Nanobody changes against release factor glutamine methyltransferase

The target was release factor glutamine methyltransferase from Pseudomonadota: MTRPEQSVDPVQTQQFRQLIAQRKQGHPVAHLTGQRGFWTLDLQVTPATLIPRPDTELLVELTLSKLKSGMSIADLGTGSGAIALALASERQDVQVIATDISAQALITAKLNAFQNQLQQVSFIRGQWLAAFAARSLDLIVSNPPYIEDTDPHLGQGDLRFEPRTALASGADGLDDLRVIVSQAAQVLRPGGWLLTEHGYLQSAAVQALFASSGFIEISAHQDFGGRDRVVMAQLPL

The starting nanobody, numbered sequentially along its chain, was: QVQLVESGGGLVQAGGSLRLSCAASGFTSGYYILYWYRQAPGKEREWVAAIIVADGWTEYADSVKGRFTISRDNAKNTVYLQMNSLKPEDTAVYYCYVFRGREYWGQGTQVTVSA

Predicted complex (target, then binder):
């Protein structure tokens, strides 16, 4: 028994060869396909944004466990919109605000919201929490840059093709986390939550940042691979 | 197959205006972002403006915000860049660009702004 030969479109064949050549050069698979699954969503990705990581779904799970109806929440450094859109897809009774300093990231996130029918998410261009009034948010979540500027991994693998500003954060990798934690202490309502992703060696330092800014109930959480990944904490009532 | 063709470049005096066009063909839906980039002599390509073709949502680089307007006419499969209050530092080759699994660049159109 034989299978009939399928015709091969010359345009599709050329496109396939070009993808193989780009993958041999180390281009990320998500860039070659133009999309990445995250949570329950299919997100378009571009070189202008970080490609969503599976480990970041821990941040979504932990955030969902703290949400209550009527909360106003912010996703800082939203990139492709991965965290904000995942949260909005699960909780239509929460006001989700997504921010990024990169206009190119925001238009990507807006496209993803449109594509996934999540247009209720608000998008604001801004640096971290600078545009938010004191005591205006119930929860803040962020996967910010946390890699050290001189980390040699920035020149390796898929990271070579992602924006440096989405990855690196100063000499010790903590510049953006310092700003976020300090600003969150002013912007959160009493009893409000802050959750941040961080590098696997940074948990103790990040917990110290939270404590020095007046947060309580500080806890560290590990990803699927058993590495420290998320710190979350609450402002006092 | 995706093709992007720019037109409308030229020489203009500072303070003047030009409108660039990008004819975009080979797309089956408006669920994509069309970008304008520019490259001045001796400099890296830089982003200028972007539009979601389906719904018309726009973003601009800070250096052009308030002077440039990106728009679309989906009946003509064309995206426009209206450039007002032009400055000599706007002198560059302007490209339209789409990322959709791979990069699609137009050939570019020269804009020259004289003092």
């Amino acid at each position: 028994m034989t299978r009939p030969e399928q015709s091969v479109d010359p345009v599709q064949t050329q496109q396939f060869r070009q993808l193989i050549a780009q993958r041999k050069q180390g281009h990320p698979v998500a860039h070659l396909t133009g999309q990445r699954g995250f949570w329950t969503l299919d997100l378009q990705v571009t070189p202008a944004t970080l490609i969503p990581r599976p480990d970041t779904e821990l941040l979504v799970e932990l955030t969902l466990s703290k949400l209550k109806s009527g909360m106003s929440i912010a996703d800082l450094g939203t990139g492709s919109g991965a965290i904000a859109l995942a949260l909005a897809s699960e909780r239509q009774d929460v006001q989700v605000i997504a921010t990024d300093i990169s206009a190119q990231a925001l238009i990507t996130a807006k496209l993803n919201a449109f594509q996934n029918q999540l247009q209720q998410v608000s998008f604001i261009r801004g640096q971290w929490l600078a545009a938010f009034a004191a005591r205006s948010l119930d929860l803040i979540v962020s996967n910010p840059p946390y890699i050290e500027d001189t980390d040699p991994h920035l020149g390796q693998g898929d990271l070579r093709f992602e924006p440096r500003t989405a990855l690196a954060s100063g000499a010790d990798g903590l510049d953006d986390l310092r700003v976020i934690v300090s600003q969150a202490a002013q912007v959160l309502r009493p009893g409000g939550w802050l959750l941040t992703e961080h590098g696997y060696l940074q948990s103790a330092a990040v917990q110290a940042l939270f404590a020095s800014s007046g947060f309580i109930e500080i806890s560290a959480h590990q990803d699927f691979g058993g590495r420290d990944r998320v710190v979350m904490a609450q402002l006092p009532l | 197959q995706v093709q992007l063709v720019e037109s409308g470049g030229g020489l203009v005096q500072a303070g003047g205006s030009l409108r660039l066009s990008c004819a975009a063909s080979g797309f089956t839906s408006g669920y994509y972002i069309l970008y304008w980039y520019r490259q001045a002599p001796g400099k890296e390509r830089e982003w200028v403006a972007a539009i979601i073709v389906a719904d018309g949502w726009t973003e601009y680089a800070d250096s052009v915000k308030g002077r440039f307007t990106i728009s679309r006419d989906n009946a003509k499969n064309t995206v426009y860049l209206q450039m007002n209050s032009l400055k000599p530092e706007d002198t560059a080759v302007y490209y339209c660009y789409v990322f959709r699994g791979r990069e699609y660049w137009g050939q570019g159109t020269q804009v020259t702004v004289s003092a």

All target-binder structures here were computed, and the outcomes drawn from them were predictions rather than measurements.

1. The first candidate made the change I52L in CDR2, where isoleucine rested against target I107, K110 and L111. It was predicted to bind more weakly than the starting design, which remained the baseline. Leucine reached the same residues, so the loss may have reflected a poorer fit of its differently branched side chain against this helix.

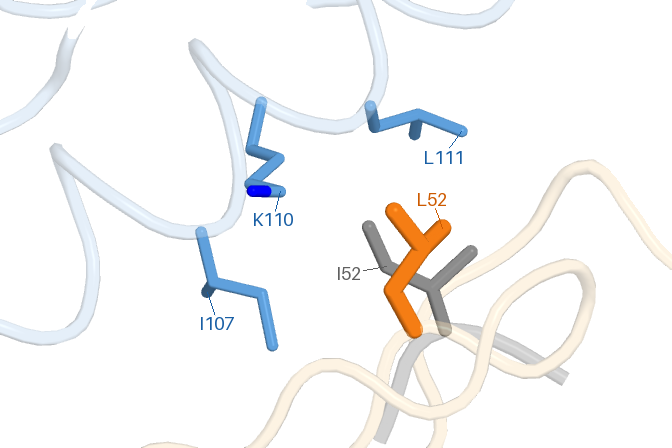
I52L beside target I107, K110 and L111, with the old side chain in gray, the new one in orange and target residues in blue. Here and below, any dashes link polar atoms that lie close in one sampled model; the text goes by what most predictions agree on, which may be fewer bonds.

2. Next came I33H+A54S. In CDR1, I33 lay against target I107 and L111, while A54 in CDR2 met target F114. The predicted effect was strongly negative, and the pair was dropped. No reliable bound arrangement emerged. Putting polar groups against hydrophobic side chains was a plausible cause, but neither change could be blamed individually.

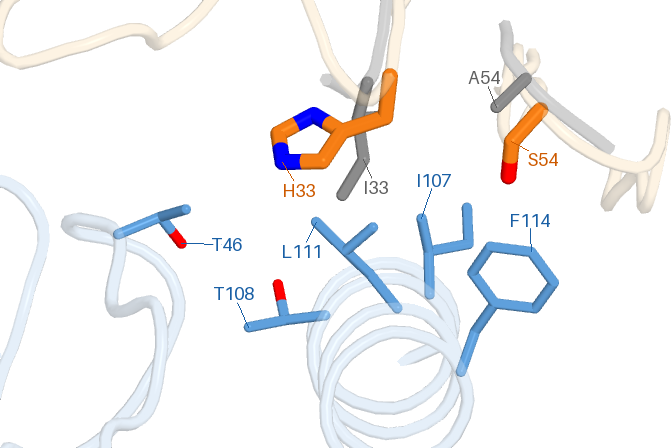
I33H+A54S with target T46, I107, T108, L111 and F114.

3. Y32K+A54T altered a CDR1 tyrosine that only grazed target L111, along with the alanine against target F114. This candidate was far inferior by the score and was discarded. Its placement on the target was too uncertain to read contacts from. The tyrosine might have supported the loop's shape, or threonine's hydroxyl might have suited the aromatic surface poorly.

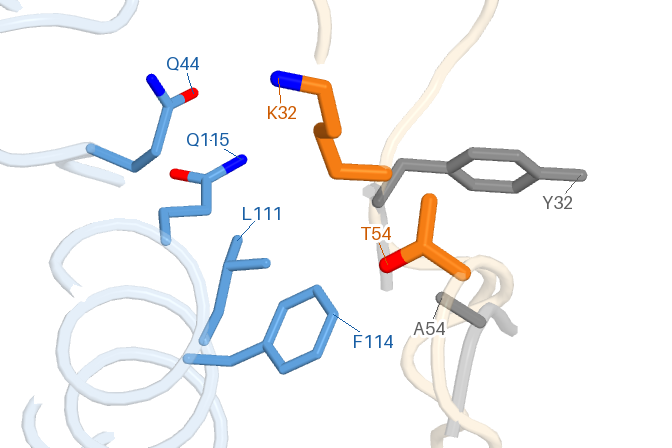
Y32K+A54T with target Q44, L111, F114 and Q115.

4. W57D replaced a CDR2 tryptophan that leaned on target I107 and K110. The candidate was predicted to bind more tightly and became the baseline. D57 gave up I107 but stayed against K110 and formed a salt bridge with it, and binder E59 gained a bridge to the same lysine. Acidic partners apparently suited this positive charge better than a bulky ring did.

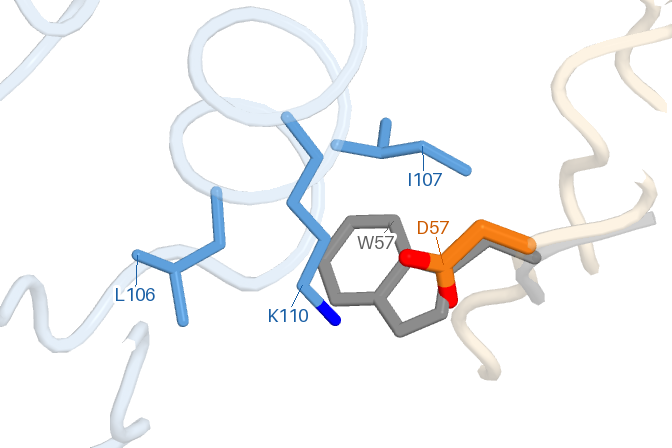
W57D near target L106, I107 and K110.

5. I52L was tried again, now alongside D57, with the isoleucine still contacting target I107, K110 and L111. Predicted binding was much weaker, so I52 stayed. Leucine again kept the same partners, and the contacts did not explain the size of the drop. Losses in both backgrounds suggested a preference for isoleucine's beta-branched shape.

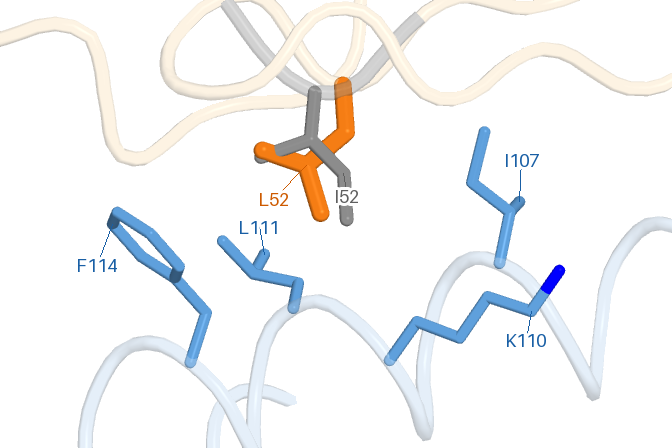
I52L among target I107, K110, L111 and F114.

6. A50V+A54V enlarged two CDR2 alanines, which sat against target I107 and F114 respectively. The predicted effect was sharply negative, and the baseline held. The complex could not be modeled with confidence. Extra bulk may have crowded a close-fitting spot, although this candidate alone could not show which one.

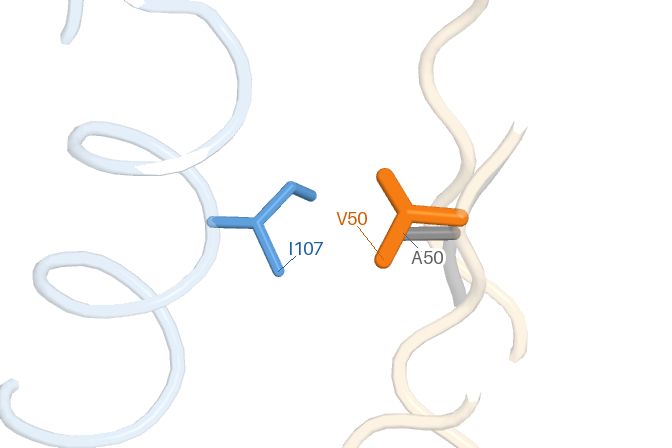
A50V next to target I107.

7. A54R put a long, charged side chain in place of the alanine touching target F114. It was inferior by the score and was not kept. Arginine still contacted F114. Although arginine can pair well with aromatic rings, here the cost of confining it and partly shielding its charge from water probably outweighed any benefit.

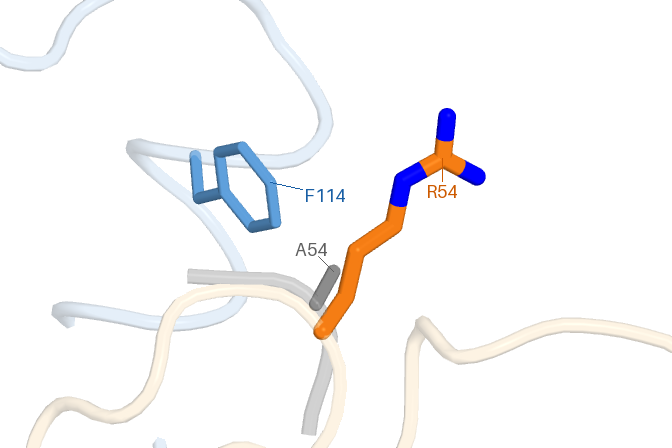
A54R next to target F114.

8. D55N removed the charge from another CDR2 residue lying against target F114. The predicted effect was positive, and N55 joined D57 in the baseline. Asparagine preserved the F114 contact, and a neutral amide was probably easier to hold beside the ring than a carboxylate. Binder D57 lost its salt bridge to target K110, so that particular bridge seemed dispensable.

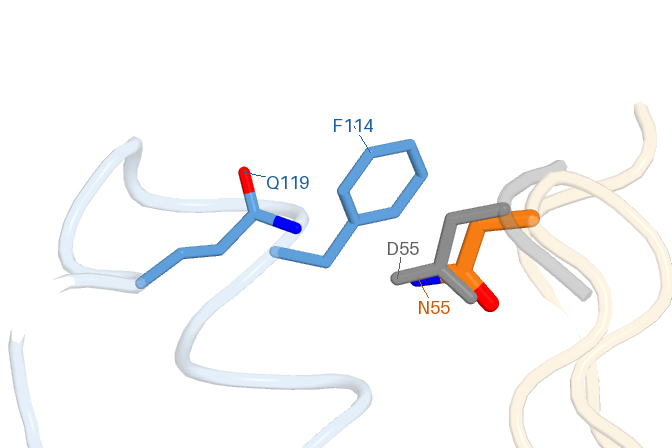
D55N with target F114 and Q119.

9. T58N changed a CDR2 threonine that only skimmed target I107 and K110. Predicted binding was about the same, and T58 was retained. Asparagine made equally faint contact with those residues, which suggested that this position added little to the interface.

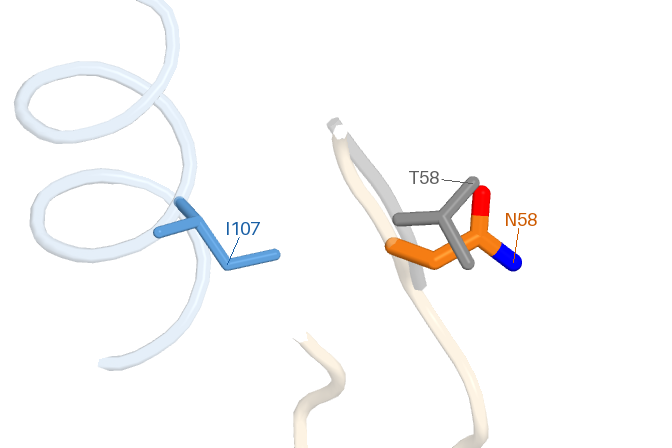
T58N near target I107.

10. In CDR3, F99M replaced a phenylalanine nestled against target H31, T46 and P47. This candidate was predicted to bind more weakly and was set aside. Methionine held only H31, although binder R102 picked up a contact with target Q15. The broad, rigid ring probably spanned the target's helix and neighboring loop in a way the flexible chain could not.

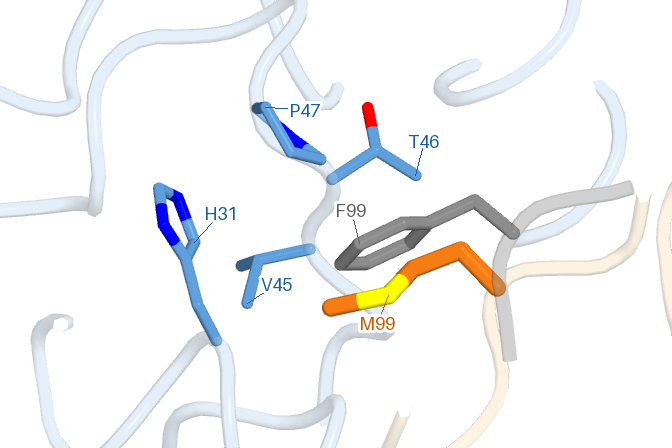
F99M with target H31, V45, T46 and P47.

11. A54V was then made alone, at the alanine facing target F114. The predicted effect was roughly neutral, so alanine stayed. Valine maintained the contact, and there appeared to be room for a slightly larger nonpolar group. That pointed to A50V as the likelier problem in candidate 6, though the baseline had since acquired N55.

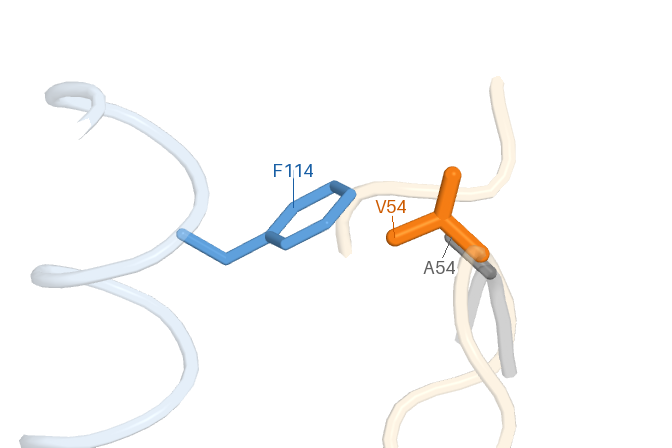
A54V beside target F114.

12. Y35W enlarged a CDR1 tyrosine that was just within reach of target T46, Q104 and T108. The candidate was superior by the score, and W35 was carried forward. Tryptophan settled against target Q104 and I107. Its larger ring system likely filled space along the helix that tyrosine had left open.

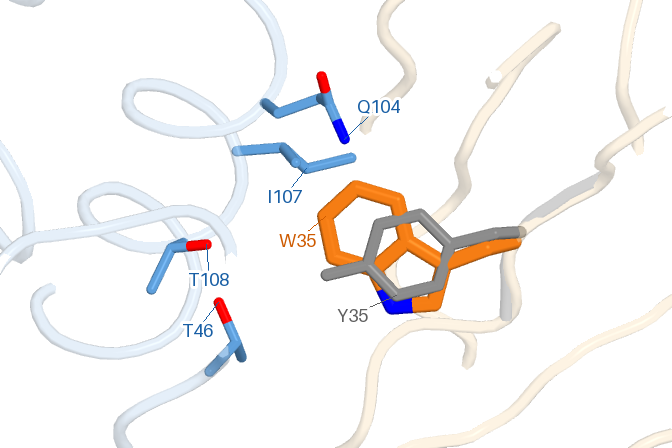
Y35W with target T46, Q104, I107 and T108.

13. Y97M exchanged a CDR3 tyrosine that brushed target P47. The result was about level with the baseline by the score, and the change was not adopted. Methionine made no lasting contact with the target, implying that the tyrosine's light touch had been worth little.

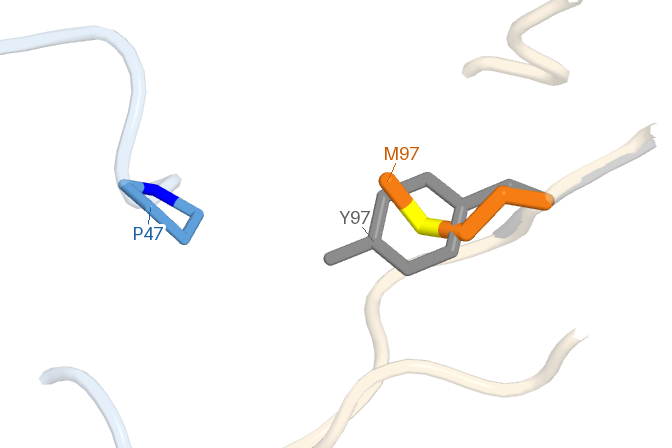
Y97M near target P47.

14. Y31L+R102Y changed CDR1 and CDR3 together. Binder Y31 lay against target F114 and Q115 and made a backbone hydrogen bond to target Q44, while binder R102 hydrogen-bonded to target Q18. The pair was predicted to bind more tightly, and both changes entered the baseline. L31 kept the backbone bond and the F114 contact but let go of Q115. Y102 also hydrogen-bonded to Q18 and additionally rested against target Q15 and Q18. A ring offering both surface contact and a hydrogen bond could have explained the gain, but neither change was tested alone.

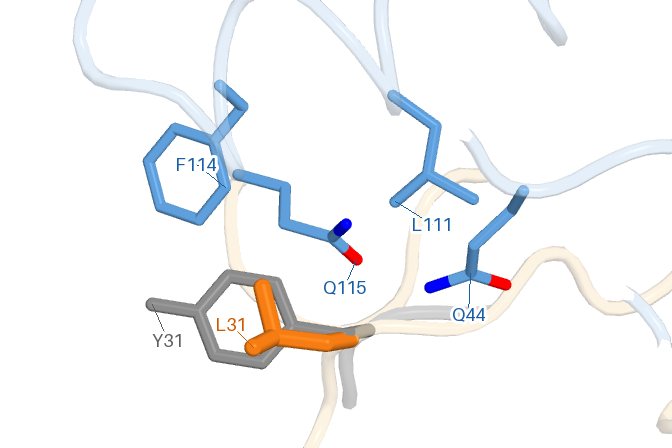
Y31L with target Q44, L111, F114 and Q115.

15. Y97K+R100K placed lysines at two CDR3 positions that had only marginal contact with target P47 and Q44, respectively. Predicted binding was essentially unchanged, and the baseline stood. Neither lysine engaged the target consistently, so both probably remained exposed to solvent, where a charge costs little.

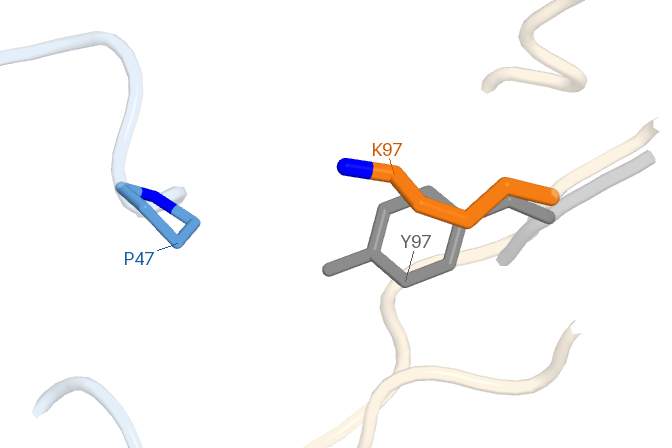
Y97K near target P47.

16. Y97F removed just the hydroxyl from the tyrosine at the edge of target P47. The predicted effect was negligible, and Y97 remained. Phenylalanine found no stable target contact, and its similar outcome to the methionine and lysine candidates suggested a peripheral position.

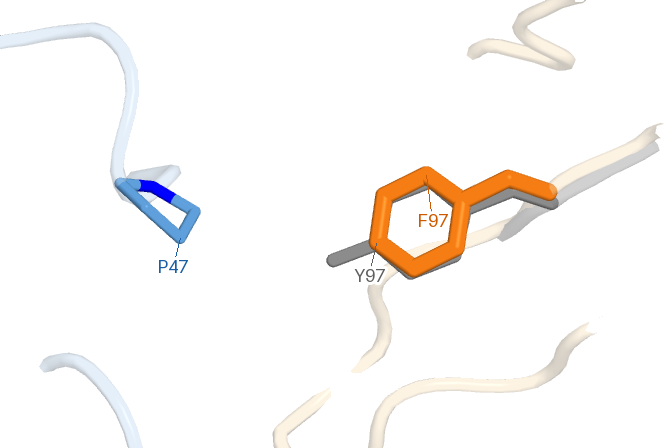
Y97F near target P47.

The best design overall was candidate 14, which carried Y31L+Y35W+D55N+W57D+R102Y. It was predicted to bind far more tightly than the starting nanobody, and its interface was modeled with confidence.

Its sequence was: QVQLVESGGGLVQAGGSLRLSCAASGFTSGLYILWWYRQAPGKEREWVAAIIVANGDTEYADSVKGRFTISRDNAKNTVYLQMNSLKPEDTAVYYCYVFRGYEYWGQGTQVTVSA

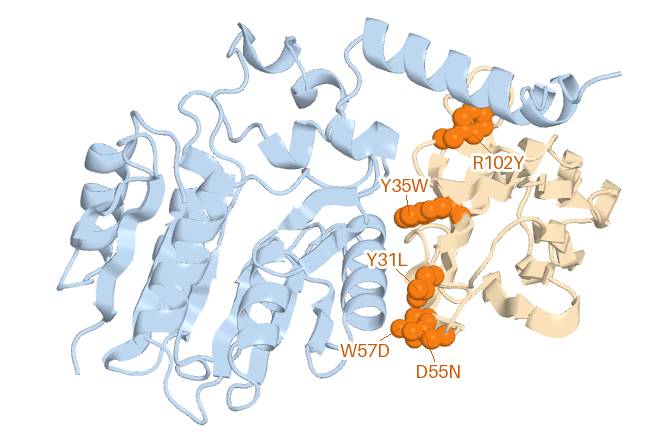
The whole final complex, with the target in pale blue, the binder in pale orange and the side chains that differ from the start as orange spheres.

For this target, the predictions favored a close, largely hydrophobic fit along the helix running from A103 to F114. Binder I33, W35, A50 and I52 gathered around target I107, with both isoleucines also reaching L111. Framework W47 covered target A103 and Q104, and framework Y37 hydrogen-bonded to Q104. Around target F114, the favored binder residues were uncharged: L31, N55, and alanine or valine at 54. Acidic residues suited the target's basic ones, with binder E59 bridging to K110 and binder D62 to R125, and aspartate was preferred to tryptophan at 57.

Away from that helix, the predictions favored an aromatic ring at binder 99 to span target H31 and the V45 to P47 loop. The best design also set Y102 against target Q15 and Q18, while binder positions 58, 97 and 100 tolerated the changes tried without gaining from them. The predictions argued against leucine at 52, arginine at 54 and methionine at 99. Less certainly, because the changes came in pairs, they also argued against extra bulk at 50, lysine at 32, histidine at 33 and small polar side chains at 54.